Mutating a minibinder against a DUF222 domain-containing protein

The target, a DUF222 domain-containing protein from a Rhodothermales bacterium: MTATLTSFAVLGAVTTAQQIAGRCLESMEGADPELVAEETLALLSVTTARTLREHALVAETLAQLPLTYRDYVVGGAVLSAEDQSEAILSAETASYERLGRKLSFYEAHFPPGKLPGPRALKDKMELWMGRISPPGLPESPRKRMEKLQLVSVVETHLKLVRAFAEQDRA

The starting binder, 82 residues long: PTAEGVVQLYMDALDDADPDDGVIRQQIANNLLAIAEFFKREAREEGETEEERELAEEFIEEIEKYEEQAKEQLERAKAIDS

Folding the sequences together gives this model.
């Protein structure tokens, strides 16, 4: 059985996003689950795509992450709907449009080329934490990320993605 | 890359991870379980001949051995958070 690098990168990104979102929602009273899920998937999608830039079509393939994410996070009910109602299709369209805008935001902060080092990654993830944080939380975004080990989780995912790419070349 | 190679990559990463870092170990184990399930689904959808179906079942059995190891490691990682 042979699999593509893109399939593993997508599965790893989605699974990692779910773990991060879960940790965030457990820690942040009042956080919006859909917002957390969408922002985190966009972050992982973009950073994963930047890591795999050496492989043709990877960024284009990762554009399917929203479909995969909706299957696992927003609702399996959408996939199992008997007859698609206009309301279900409209909700899906709106979700894709929101994710597209979020992808554009993270693409601007993670431009093509060399990924930032650990300090720079932490700084850029602070923007992400700020976007998902409800007002009035007692800890700063940076301190919350450190307590939850979120930078380490993202770095671990990206290292595994890089290891996939290296293994494929050998 | 092969399915077995990718699964082994995750198993190796789990073995190399800090034994006291429950968060990272849970992450690696969860990712491995998701990839294993993906491969099993792919294998179940193949097999037009009896021979192909038998090969798919052997592959699924091999993947399930790794899944059991990952589930054990996931439970250990969850217990670490103290």

The site spans the target's N-terminal tail, a helical stretch including Phe8, Leu11, Gln19 and Arg23, and a segment from Leu148 to Asp168. The binder meets it mainly with its first two helices. All structures and binding effects here are model predictions, not experimental findings. Each variant is built on and compared with the incumbent, the best design so far.

What happens with Val6→Trp, Leu9→Tyr, Asp21→Gln and Ala34→Gln? Val6 rests against target Phe8 and Phe164, and Leu9 against Ala163 and Phe164. Asp21 hydrogen-bonds to target Gln149, while Ala34 grazes Thr15.

Result: Computed binding goes down sharply. Trp6 keeps the same partners and Gln34 meets target Thr15, but Tyr9 trades Phe164 for Leu160 and Gln21 loses the hydrogen bond. That loss, or crowding by the new rings, may be responsible.

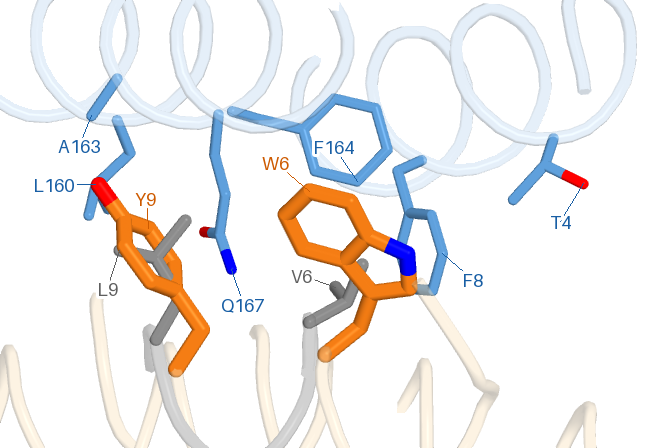
Leu9→Tyr and Val6→Trp near target Phe8, Leu160 and Phe164, with old side chains gray, new ones orange and target residues blue. Here and below, any dashes link polar atoms that lie close in one sampled model; the text follows the consensus of the predictions, so the two can differ.

How do Gly5→Gln, Asp21→Gly and Ile24→Phe fare? Gly5 skims target Gln167, Asp21 bonds to Gln149, and Ile24 lies against Ser152, Val153 and Thr156.

Result: The set is predicted to destabilize the complex greatly. Gln5 remains peripheral and Gly21 loses the bond. Phe24 shifts toward target Gln149, and both it and binder Ile28 lose Thr156, suggesting that the ring displaces the start of the second helix.

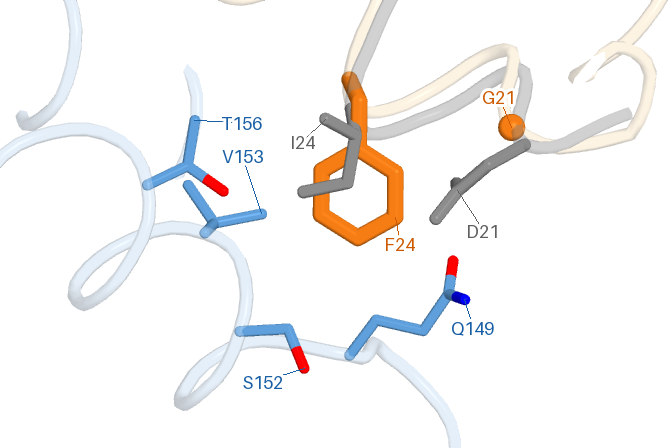
Ile24→Phe and Asp21→Gly beside target Gln149, Ser152, Val153 and Thr156.

What about Ile24→Phe with Asn30→His, Phe39→His and Phe59→Thr? Ile24 covers target Ser152, Val153 and Thr156, and Asn30 brushes Thr15. Phe39 touches target Ala3 and Phe8, and Phe59 touches Met1.

Result: Computed binding goes down. His30 reaches target Gln19, but Phe24 retains only Thr156, His39 only Phe8, and Thr59 nothing lasting. Binder Asp21 and Ile28 also lose their partners, again hinting that a ring at 24 disturbs its neighbors.

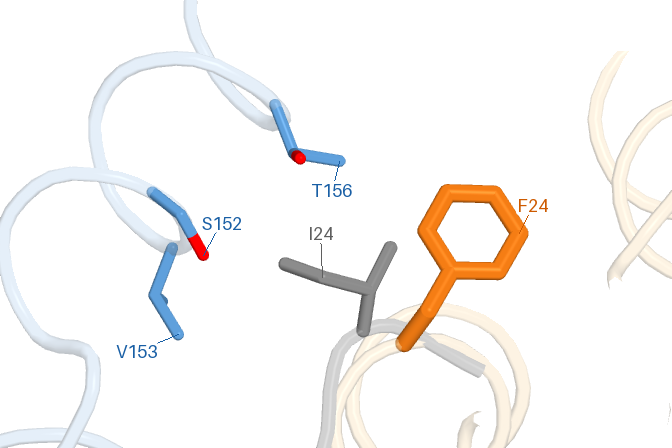
Ile24→Phe against target Ser152, Val153 and Thr156.

What follows from Pro1→Met and Gln27→Ala? Pro1 makes a backbone hydrogen bond with target Ala3 and touches Asp168. Gln27 contacts target Gln19, Val153 and Thr156, bonding to the Val153 backbone.

Result: The pair is predicted to stabilize the complex and becomes the incumbent. Binder Met1 keeps the Ala3 bond, reaches target Phe164 and Gln167, and gains a backbone hydrogen bond to Asp168. Ala27 gives up most of its contact, so methionine's flexible, nonpolar reach is the likelier benefit, though neither mutation is tested alone.

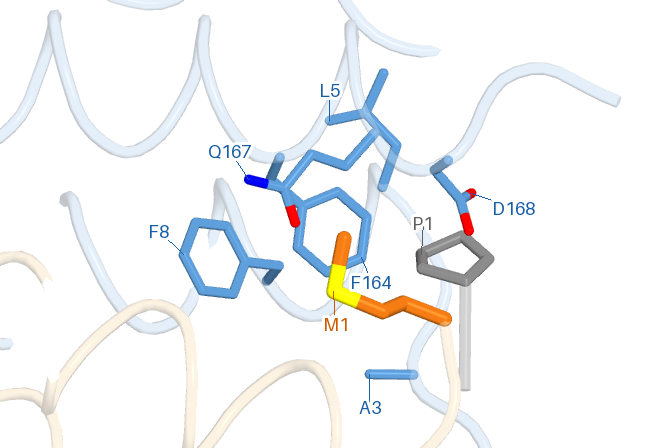
Pro1→Met among target Ala3, Phe164, Gln167 and Asp168.

What do Val6→Met, Leu9→Gly and Gln26→Asn do? Val6 and Leu9 now both lean on target Phe8 and Phe164, and Gln26 grazes Gln19.

Result: Computed binding drops steeply. Met6 exchanges target Phe164 for Ala3, Gly9 hardly reaches the surface, and Asn26 stays marginal. Glycine probably leaves the aromatic patch uncovered and may also loosen the helix.

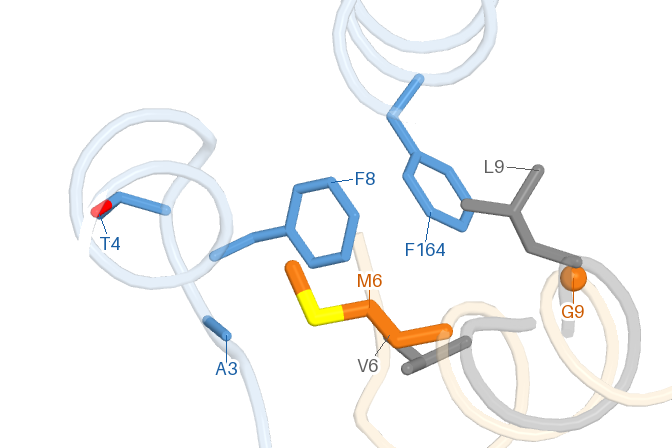
Val6→Met and Leu9→Gly near target Ala3, Phe8 and Phe164, with the old binder laid onto the new pose.

How does the complex respond to Val23→Phe, Ala36→Met and Phe59→Val? Binder Val23 touches target Arg23 and Gln149, Ala36 has no regular partner, and Phe59 meets target Met1.

Result: Computed binding is essentially unchanged, and the incumbent stays. Phe23 spreads across target Gln19, Arg23 and Val153, Val59 still reaches Met1, and Met36 remains off the interface. Gains may be offset by losses, including the salt bridge from binder Asp81 to target Arg23.

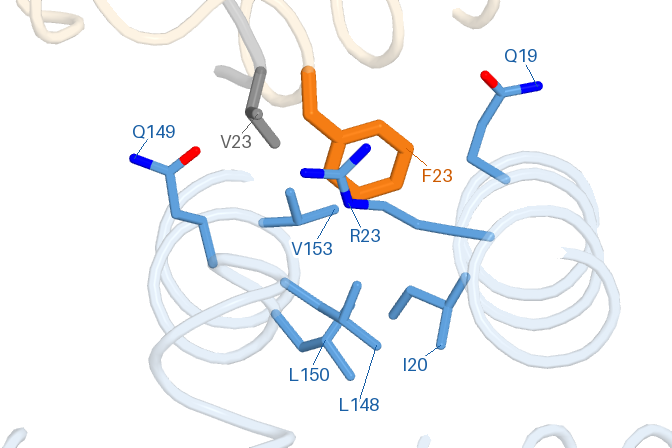
Val23→Phe near target Gln19, Arg23, Gln149 and Val153.

What comes of Leu9→Ile, Ala34→Glu and Ile35→Thr? Leu9 contacts target Phe8 and Phe164, Ala34 contacts Thr15, and Ile35 covers Phe8 and Leu11.

Result: These mutations are predicted to destabilize the complex. Ile9 moves to target Ala163, Phe164 and Gln167, and Glu34 keeps Thr15, but Thr35 only skims Leu11. Threonine may be too short to cover Phe8. Binder Ala3 also loses its backbone bond to target Met1.

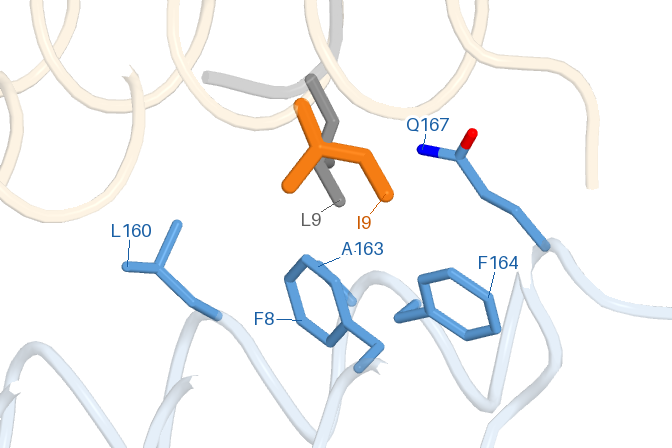
Leu9→Ile among target Phe8, Ala163, Phe164 and Gln167.

What is the effect of Ile24→Trp and Glu42→Tyr? Ile24 sits against target Ser152 and Val153, and Glu42 against Met1.

Result: Computed binding falls a long way, and the binder cannot be placed reliably, so its contacts are unknown. Too much bulk at 24 would fit the phenylalanine variants, but Tyr42 could also contribute.

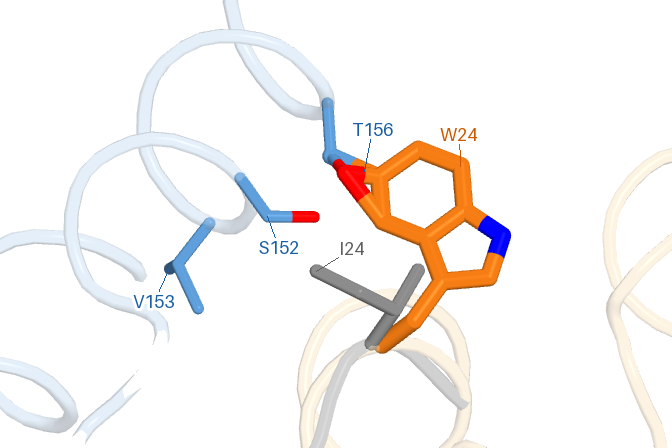
Ile24→Trp beside target Ser152, Val153 and Thr156.

Where do Gln26→Arg, Ala27→Asn and Ile35→His lead? Gln26 and Ala27 lightly touch target Gln19, Ala27 also brushes Val153, and Ile35 covers Phe8 and Leu11.

Result: Predicted stability holds about level, leaving the incumbent in place. Asn27 hydrogen-bonds to target Thr16 and Gln19, and His35 keeps both partners. Arg26 forms a salt bridge with target Asp83 but approaches the positive Arg23. That repulsion, and the cost of taking polar groups out of water, may cancel the new bonds.

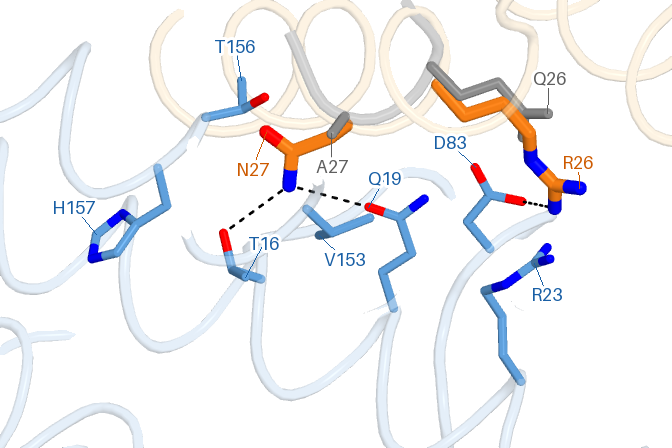
Ala27→Asn and Gln26→Arg near target Thr16, Gln19, Arg23 and Asp83.

What happens with Met1→Arg, Glu42→Met and Asp81→Lys? Binder Met1 touches target Phe164 and Gln167 and bonds through its backbone to Ala3 and Asp168. Glu42 meets target Met1, and Asp81 pairs with Arg23.

Result: The trio is predicted to destabilize the complex severely. Met42 keeps its partner, but Arg1 loses target Phe164 and both hydrogen bonds, and Lys81 cannot maintain the salt bridge. Both positive side chains seem poor matches for their surroundings.

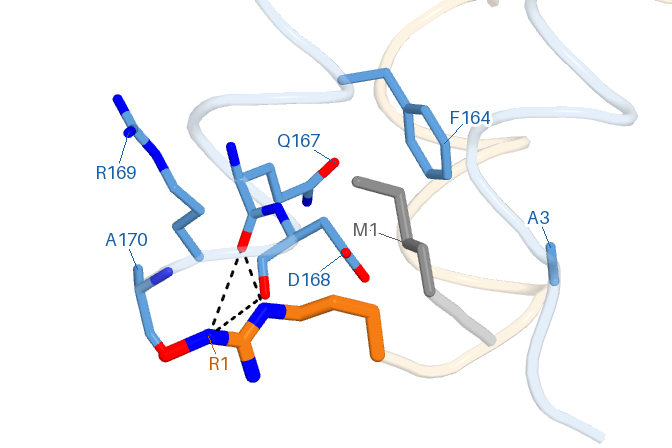
Met1→Arg near target Ala3, Phe164, Gln167 and Asp168.

How do Gly5→Gln, Tyr10→Phe and Ile35→Gln fare? Gly5 has no lasting contact, Tyr10 lies against target Phe8 and Leu160, and Ile35 against Phe8 and Leu11.

Result: Computed binding goes up, and all three mutations enter the incumbent. Gln5 just reaches target Gln167, and Phe10 keeps tyrosine's partners. Gln35 preserves its packing and adds a hydrogen bond to the target Phe8 backbone. A side chain long enough to do both plausibly helps, though its share is not isolated.

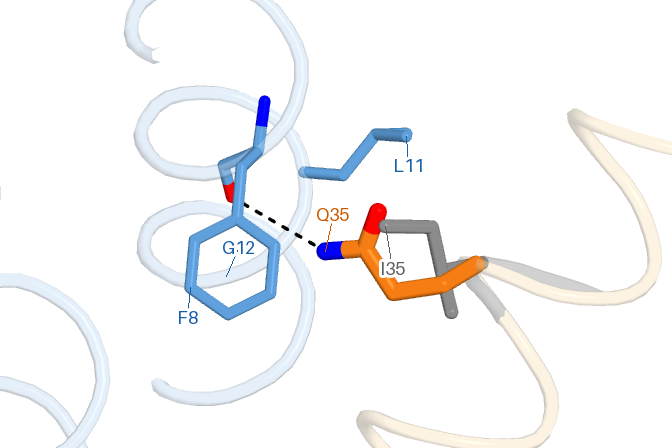
Ile35→Gln beside target Phe8, Leu11 and Gly12.

What about Met1→Gln, Gln5→Asn, Gln35→Arg and Asp81→Tyr? Binder Met1 engages target Ala3, Phe164, Gln167 and Asp168, while Gln5 skims Gln167. Gln35 bonds to target Phe8 and touches Leu11, and Asp81 pairs with Arg23.

Result: Computed binding goes down heavily, with no dependable placement of the binder. The variant removes methionine's nonpolar side chain and the salt bridge, and introduces a charge by a hydrophobic patch. Any of these might matter.

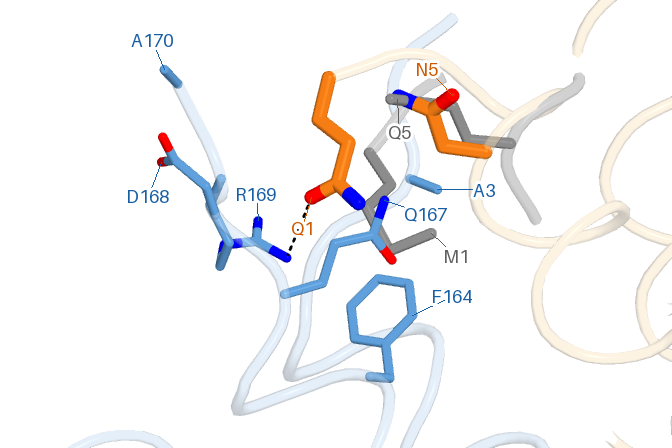
Met1→Gln and Gln5→Asn near target Ala3, Phe164, Gln167 and Asp168.

What do Leu9→Ile, Phe39→Trp and Ala43→Val do? Leu9 contacts target Leu160, Ala163 and Phe164. Phe39 lies on target Met1 and Ala3, and Ala43 grazes Met1.

Result: Computed binding scarcely moves, and the incumbent remains. Ile9 trades target Leu160 for Gln167. Trp39 largely withdraws while Val43 settles against target Met1, perhaps compensating. Since Ile9 is tolerated here, its earlier companions may explain that earlier decline.

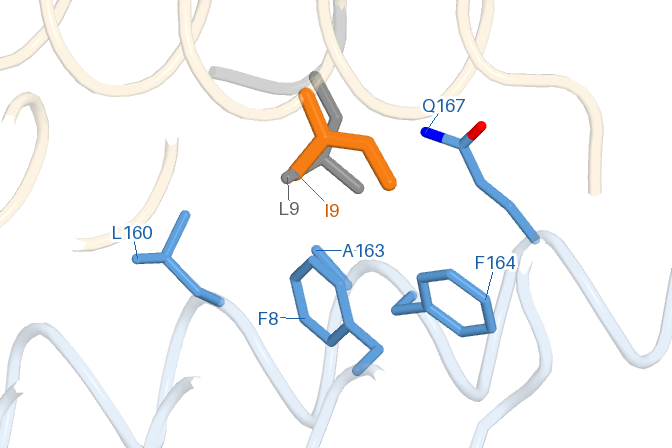
Leu9→Ile near target Leu160, Ala163, Phe164 and Gln167.

What follows from Gln5→Leu, Leu9→Met, Phe10→Leu and Glu46→Arg? Gln5 brushes target Gln167 and Glu46 brushes Met1. Leu9 touches target Leu160, Ala163 and Phe164, and Phe10 touches Phe8 and Leu160.

Result: Together they are predicted to stabilize the complex, giving a new incumbent. Met9 spans target Phe8, Ala163, Phe164 and Gln167, Leu10 keeps its partners, and binder Asn31 gains Leu160. Leu5 and Arg46 make little or no contact, so closer nonpolar fitting at 9 and 10 is a reasonable explanation.

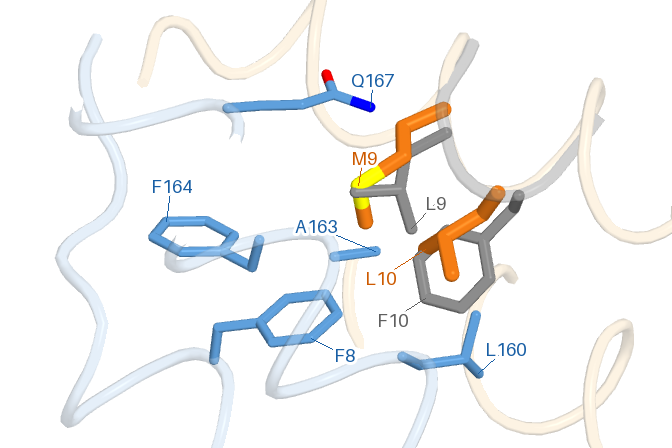
Leu9→Met and Phe10→Leu among target Phe8, Leu160, Ala163, Phe164 and Gln167.

What comes of Ala27→Asp, Phe39→Trp, Glu42→Lys and Ala43→Gly? Ala27 skims target Gln19, Val153 and Thr156. Phe39 and Glu42 touch target Met1, Phe39 also meets Ala3, and Ala43 grazes Met1.

Result: A large predicted destabilization follows. Trp39 adds target Thr2, and Lys42 and Gly43 keep the old contacts, so contacts alone explain little. Asp27 puts a charge against nonpolar target Val153, which may be costly, and glycine may weaken the helix.

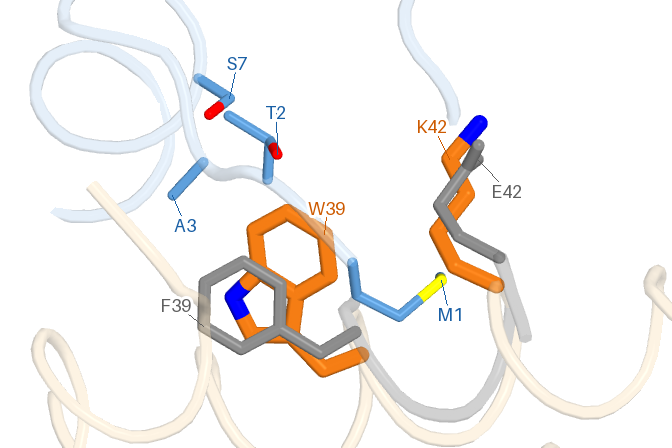
Phe39→Trp and Glu42→Lys near target Met1, Thr2 and Ala3.

How does the complex respond to Met1→Lys, Asp21→Gln and Ile28→Asn? Binder Met1 engages target Ala3, Phe164, Gln167 and Asp168. Asp21 bonds to target Gln149, and Ile28 rests on Thr156.

Result: Computed binding drops drastically, and the binder's position becomes uncertain. Two nonpolar contact residues turn polar while the Gln149 partner changes, so both ends of the interface may weaken at once.

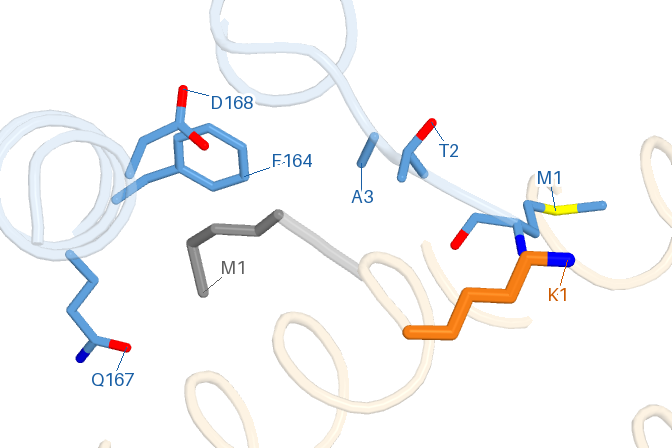
Met1→Lys near target Ala3, Phe164 and Asp168, with the variant laid onto the earlier design's pose.

Where do Ala3→Tyr, Ala27→Met and Asp81→Gln lead? Binder Ala3 touches target Met1 and shares a backbone bond with it. Ala27 skims target Gln19, Val153 and Thr156, and Asp81 pairs with Arg23.

Result: Computed binding goes down. Met27 reaches target Val153, Thr156 and His157 and bonds through its backbone to Gln19. However, Tyr3 keeps only its backbone bond, Gln81 reduces the salt bridge to a hydrogen bond, and binder Gln35 loses its bond to target Phe8. These losses apparently outweigh the added packing.

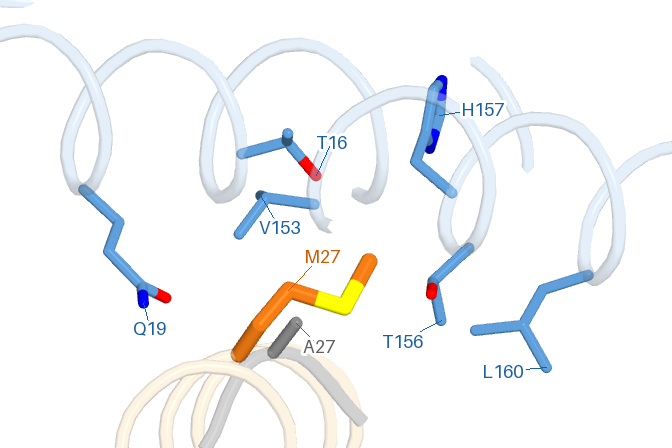
Ala27→Met among target Gln19, Val153, Thr156 and His157.

What is the effect of Met9→Gln and Ile28→Asp? Met9 spans target Phe8, Ala163, Phe164 and Gln167, and Ile28 rests on Thr156.

Result: The pair is predicted to destabilize the complex greatly, and no trustworthy binding arrangement emerges. Glutamine is about methionine's size, so added polarity at 9, a charge at 28, or both are the likely cause.

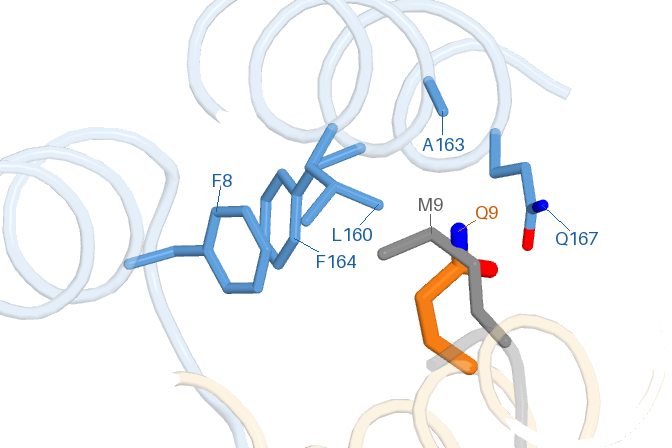
Met9→Gln near target Phe8, Ala163 and Phe164, with the variant laid onto the earlier design's pose.

The best design overall carries Pro1→Met, Gly5→Leu, Leu9→Met, Tyr10→Leu, Gln27→Ala, Ile35→Gln and Glu46→Arg. Its computed binding is far above the start's, and its interface is predicted with confidence.

The final sequence: MTAELVVQMLMDALDDADPDDGVIRQAIANNLLAQAEFFKREARERGETEEERELAEEFIEEIEKYEEQAKEQLERAKAIDS

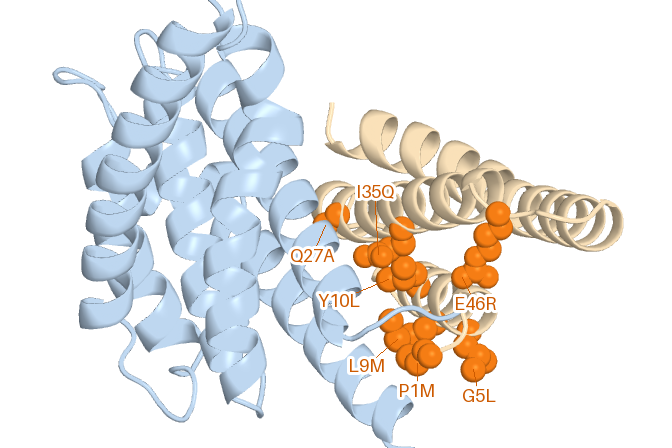
The whole final complex, with the target pale blue, the binder pale orange and side chains that differ from the start as orange spheres.

What does this target want from a binder? Because mutations come in groups, each preference is an inference. The predictions favor nonpolar, nonaromatic side chains over target Phe8, Leu160 and Phe164: methionine at binder positions 1 and 9, valine at 6 and leucine at 10. Backbone hydrogen bonds from binder positions 1 and 3 hold the target's tail, with Phe39, Glu42 and Phe59 around target Met1. At binder position 35 they favor glutamine, which covers target Phe8 and Leu11 while bonding to the backbone.

At the other end, the predictions favor binder Ile24 and Ile28 against target Thr156, Asp21 bonded to Gln149, and Asp81 paired with Arg23. Alanine suffices at binder position 27. They disfavor rings at 24, polar or charged side chains at 1 and 28, glycine, glutamine or tyrosine at 9, and replacing Asp21, Glu42 or Asp81. Extra contacts at one position bring no predicted gain in several variants that give up contacts elsewhere.